Client: An arginine sits in a loop of my target, at a site rich in acidic residues. The protein is a SUKH-3 immunity protein from Lentzea, and my design is a 94-residue minibinder.

Target: MSPRFSPDVEQRLRRAGWFPGREVDTEAWRVPLEEEGFVFPDVVVRFLREFNDLYLVHDGRGVDVGRQPVEFDPTLAVGEVDRFEAWGADVGRTIAPLGELERGMFFLGMDETGEIYLVSNWAARYGVGDAGLERLLLGYRGEELPQ

Starting design: DLAKEIFDLILEYIGDEDDFDYKILAAIRDNPDDFPEKVIAWKIIRILYNFGQEMKDDEDAIELALEAFEYFGNYFPGYREDFEITEEYIKELR

Consultant: That is the target's Arg103. The structures and changes in binding we discuss all come from computation, not experiment.

Client: What does R46N do to the binder?

Consultant: Arg46, in helix 3, forms a salt bridge with target Glu80 and lies against Met105 and Phe107, close to the like-charged Arg83. Predicted binding is much weaker with asparagine, and no reliable bound arrangement emerges. A short, neutral side chain probably supplies neither the charge pairing nor the packing.

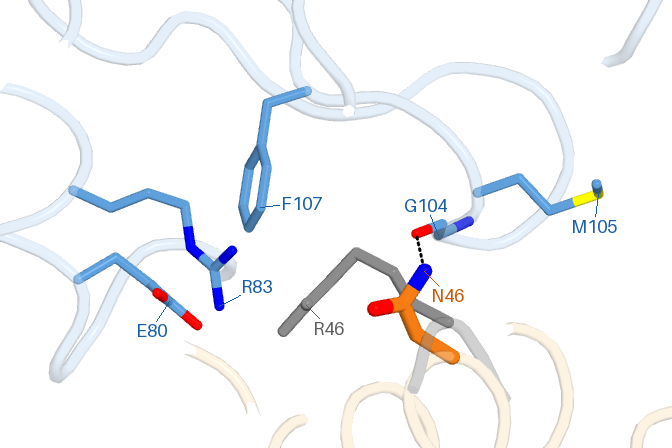
R46N near target Glu80, Arg83, Met105 and Phe107, with the old side chain gray, the new one orange and target residues blue. Throughout, dashed lines are the polar contacts of just the one model drawn; the discussion ignores those that don't recur across predictions.

Client: And K43L, on the same helix?

Consultant: Lys43 pairs with target Glu80 and hydrogen-bonds to the backbone of Leu76 and Val78. This mutant is far less likely to bind, by the model. It finds no convincing position on the target, presumably because leucine's side chain can make neither polar interaction.

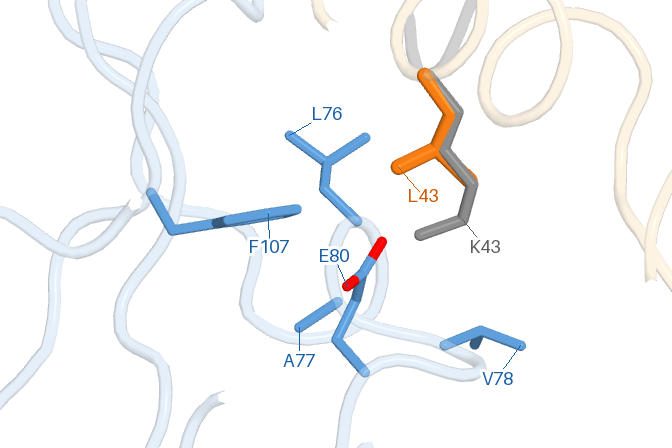
K43L overlaid on the earlier design's pose, beside target Leu76, Val78 and Glu80.

Client: What about F20I/W42Q/N50L/D82Y?

Consultant: Binder Phe20 rests on target Asp82, Arg83 and Ala86, and Trp42 on target Leu76, Arg103 and Gly104. Asn50 grazes target Ser120 and Asn121, while the binder's own Asp82 pairs with target Arg103. Predicted binding is weaker. None of the new residues holds a steady contact, and binder Lys23, Ile24 and Val39 lose contacts too. The loss cannot be pinned on one mutation.

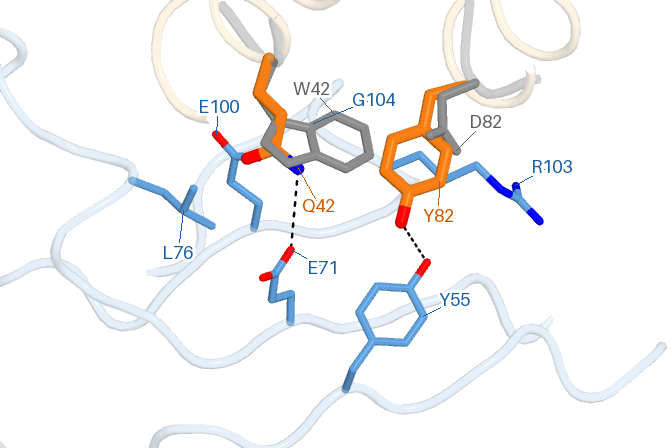
W42Q and D82Y, with target Leu76, Arg103 and Gly104.

Client: Suppose the only mutation is W42R.

Consultant: That replaces the helix 3 tryptophan lying against target Leu76, Arg103 and Gly104. By the model, the mutant is much more likely to bind, and it becomes the working design. Arg42 forms salt bridges with target Glu71 and Glu100 and lies along Glu100 and Arg103. A long, positive side chain apparently suits these carboxylates, whose charge tryptophan cannot balance.

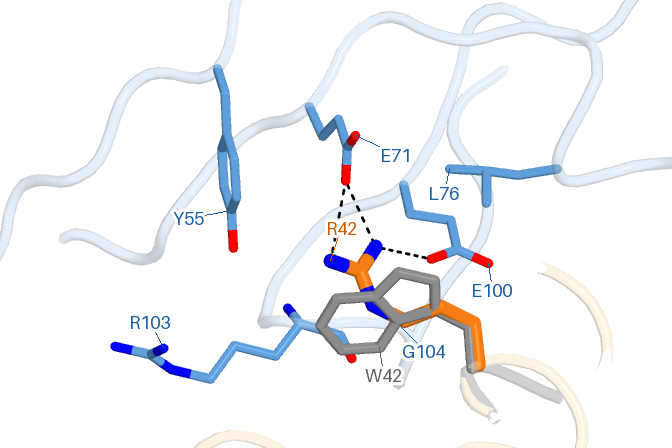
W42R among target Glu71, Leu76, Glu100 and Arg103.

Client: From there, how does K23Y/K38N/R42Y/N50S fare?

Consultant: Lys23 pairs with target Asp82, Lys38 with target Glu71 and Asp73, and Arg42 with target Glu71 and Glu100. Asn50 only skims the surface. Predicted binding is far weaker, with no dependable complex. Removing so much positive charge from an acidic site is a plausible cause, though the individual effects are unresolved.

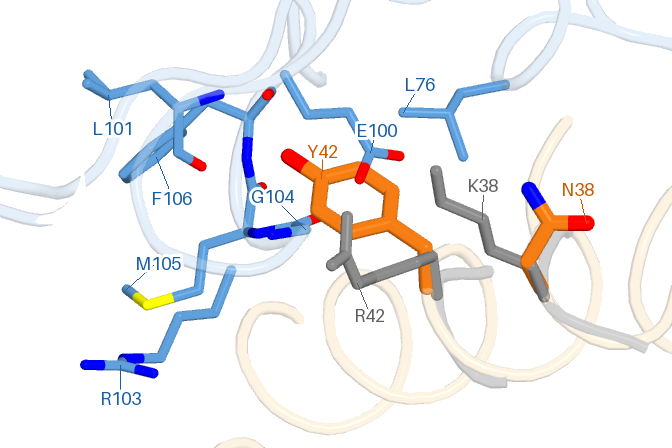
R42Y and K38N superimposed on the earlier design's pose, near target Leu76, Glu100 and Arg103.

Client: What happens with M55K?

Consultant: Met55, in helix 3, has no lasting contact with the target. Predicted binding is essentially unchanged, so the working design keeps methionine. Lysine makes no steady contact either, suggesting that extra positive charge needs a partner within reach.

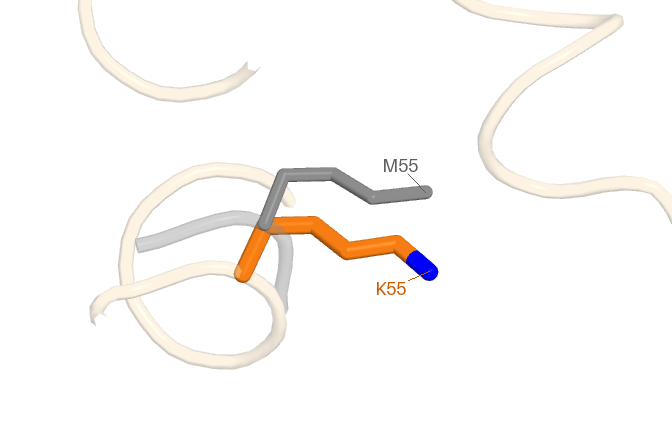
M55K, with no target residue near enough to draw.

Client: And I24Y?

Consultant: Ile24, in helix 2, sits against target Gly79. The model makes this mutant much less likely to bind. Tyrosine keeps that contact and adds packing and a hydrogen bond with target Glu80, so the contacts do not explain the result. Its rigid ring may be awkward to fit against this loop.

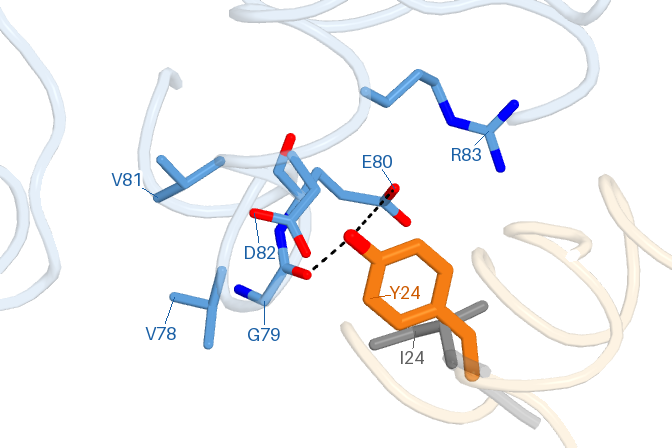
I24Y beside target Gly79 and Glu80.

Client: How about I45M?

Consultant: Ile45, in helix 3, just brushes target Arg103. Predicted binding is weaker. Methionine touches Arg103 just as lightly, but elsewhere binder Asp21 loses its hydrogen bond to target Asn121, and binder Arg42 and Tyr49 lose packing against target Glu100 and Phe106, respectively. A marginal residue may thus influence how the whole binder sits.

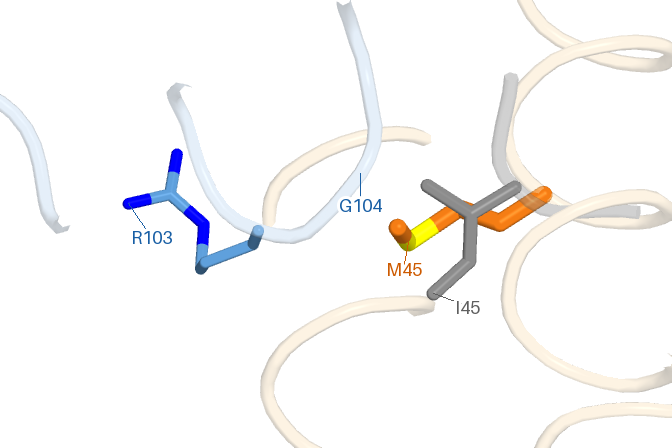
I45M near target Arg103 and Gly104.

Client: What comes of F20P/I24Q/V39I/R42W?

Consultant: Phe20 covers target Asp82, Arg83 and Ala86, Ile24 meets target Gly79, Val39 meets target Leu76, and Arg42 bridges the target's Glu71 and Glu100. The combination is far less likely to bind, by the model. Pro20 retains only Arg83, Gln24 hydrogen-bonds to the Gly79 backbone, and Ile39 shifts to target Val78. Trp42 packs but forms no salt bridges. Undoing W42R probably contributes, given that mutation's effect alone.

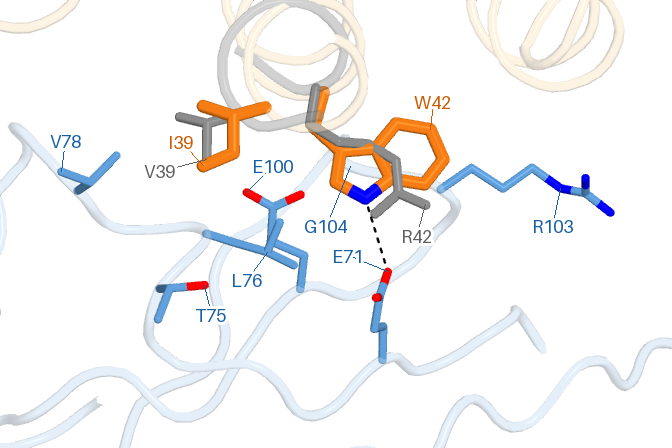
R42W and V39I, with target Glu71, Leu76, Val78 and Glu100.

Client: And K38Q by itself?

Consultant: Lys38, in helix 3, leans on target Leu76 and forms salt bridges with Glu71 and Asp73. Glutamine gives weaker predicted binding. It still touches Leu76 and hydrogen-bonds to Glu71, but the salt bridges go, as does binder Arg42's packing against target Glu100. A neutral hydrogen bond seems an incomplete substitute for charge here.

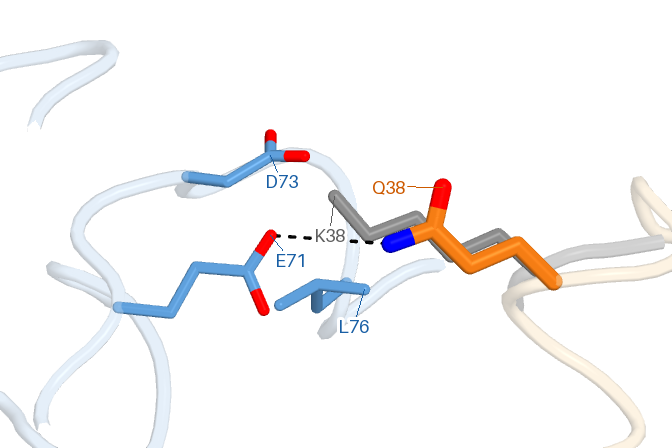
K38Q facing target Glu71, Asp73 and Leu76.

Client: What does F20A/R42E/R46Y/D82E do?

Consultant: Phe20 lies on the target helix bearing Arg83, Arg42 and Arg46 pair with target glutamates, and binder Asp82 pairs with target Arg103. Predicted binding is much weaker, and the binder cannot be placed with confidence. Glu42 would plausibly repel target Glu71 and Glu100, and Tyr46 cannot form a salt bridge, but neither effect is isolated.

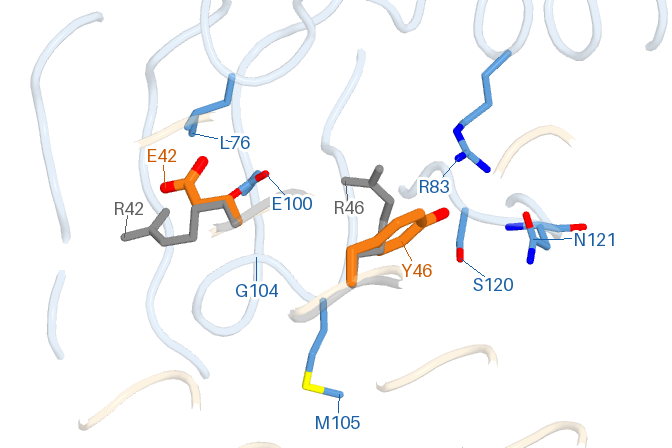
R46Y and R42E laid onto the earlier design's pose, near target Arg83, Glu100 and Met105.

Client: And V39A/R46M/N50I/Y89D?

Consultant: Val39 touches target Leu76, Arg46 pairs with target Glu80, and Asn50 is peripheral. Tyr89, in helix 5, hydrogen-bonds to target Glu102 and rests against Met105. By the model, this mutant is far less likely to bind. No trustworthy pose results. Losing Arg46's charge would fit the R46N result, although the other mutations may share responsibility.

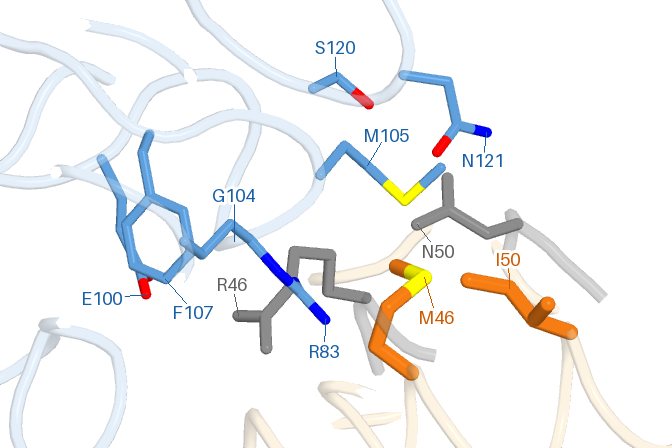
R46M and N50I, with target Met105, Phe107, Ser120 and Asn121.

Client: What about E81Y?

Consultant: Glu81, in helix 5, has no steady target contact in the working design. Predicted binding is weaker with tyrosine. The ring reaches target Arg103, while binder Ile85 loses its contact there. It may merely displace a neighbor while removing a negative charge near that arginine.

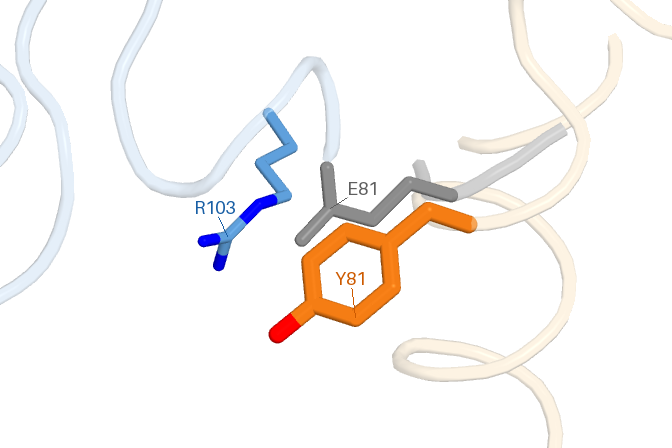
E81Y beside target Arg103.

Client: How does K43E fare?

Consultant: Lys43 engages target Glu80 and the backbone of Leu76 and Val78. Reversing its charge leaves the design much less likely to bind, by the model, with no settled placement. As with leucine, the likely problem is the missing positive hydrogen-bond donor, and glutamate may also repel Glu80.

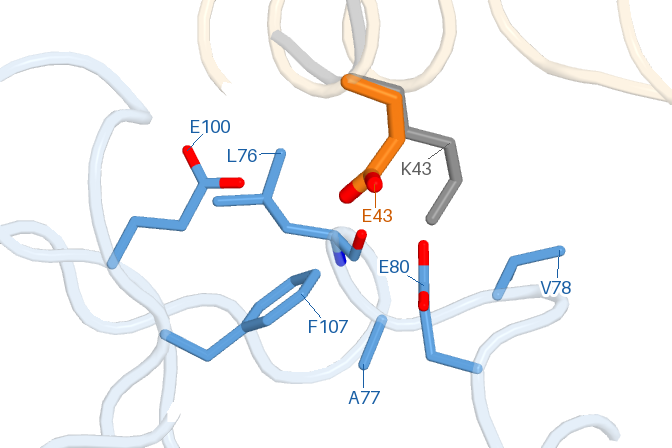
K43E overlaid on the earlier design's pose, near target Leu76, Val78 and Glu80.

Client: What about I24M/I45V/I85V/E87R?

Consultant: Ile24 touches target Gly79, and Ile45 grazes target Arg103. In helix 5, Ile85 rests against that arginine, while Glu87 has no steady contact. Predicted binding is stronger, and this becomes the working design, with Arg42 retained.

Met24 spans target Gly79 and Glu80, Val45 lightly touches target Arg103, Gly104 and Met105, and Val85 stays against Arg103. Arg87 finds no steady partner, but binder Glu81 now packs against Arg103 and forms a salt bridge with it. Flexible methionine may fit where tyrosine does not, and the smaller valines may make room around Arg103. No single mutation can take the credit.

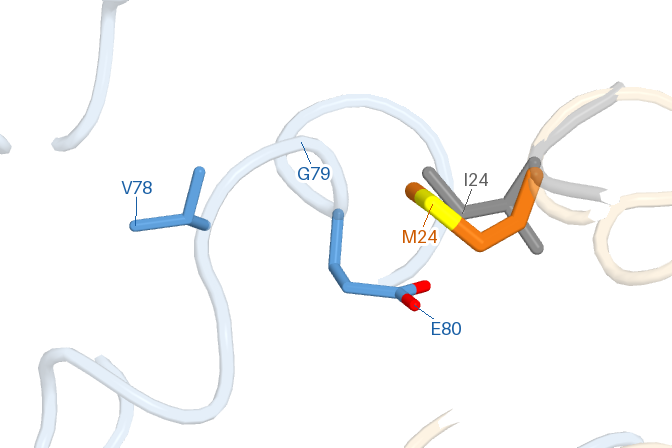
I24M alongside target Val78, Gly79 and Glu80.

Client: And V39Y on that design?

Consultant: Val39, in helix 3, nestles against target Leu76. Predicted binding is far weaker. Tyrosine instead contacts target Val78 and hydrogen-bonds to its backbone, while binder Phe35 loses Val78 and binder Met24 loses target Glu80. The large ring probably crowds a spot suited to a small hydrophobic side chain.

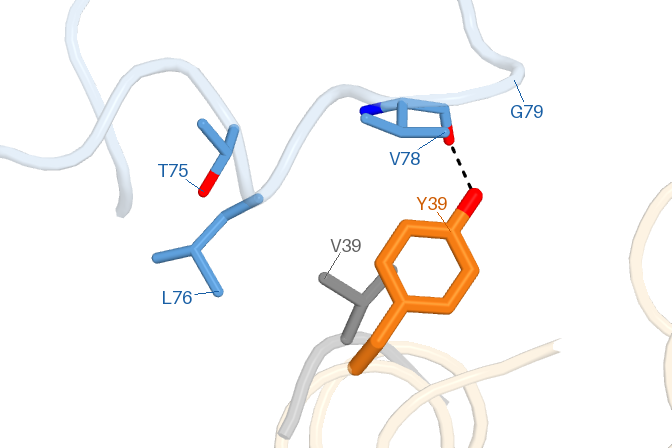
V39Y near target Leu76 and Val78.

Client: Which design comes out best overall?

Consultant: The one carrying I24M/W42R/I45V/I85V/E87R. By the model, it is much more likely to bind than the starting design, and its interface is predicted with confidence.

Final design: DLAKEIFDLILEYIGDEDDFDYKMLAAIRDNPDDFPEKVIARKIVRILYNFGQEMKDDEDAIELALEAFEYFGNYFPGYREDFEVTREYIKELR

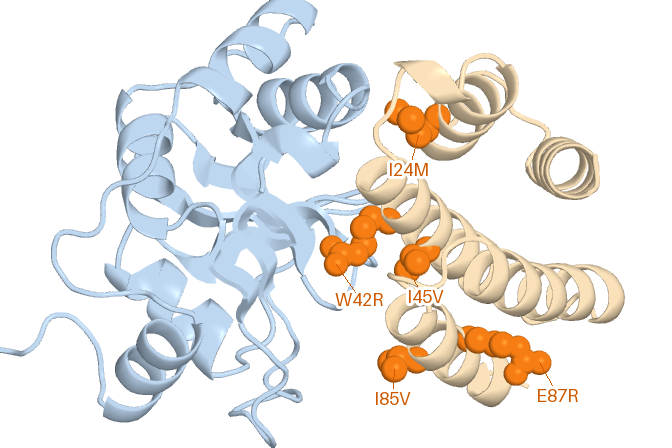
The whole final complex, with the target pale blue, the binder pale orange and side chains that differ from the start as orange spheres.

Client: So what does this target want from a binder?

Consultant: The predictions favor long, positive side chains along helix 3: Lys38 for target Glu71 and Asp73, Arg42 for target Glu71 and Glu100, and Lys43 and Arg46 for target Glu80. Single mutations support each of these, as well as compact Val39 against target Leu76.

The flanking positions are less directly tested. On helix 2, Phe20 and Met24 provide hydrophobic packing, while Asp21 and Lys23 pair with target Arg83 and Asp82. Binder Tyr49 and Tyr89 cover target Met105, and the binder's acidic Glu81 and Asp82 join Val85 around target Arg103.

The predictions disfavor removing or reversing those helix 3 charges, methionine at binder position 45, and tyrosine at 24, 39 or 81, even where the ring makes a new contact.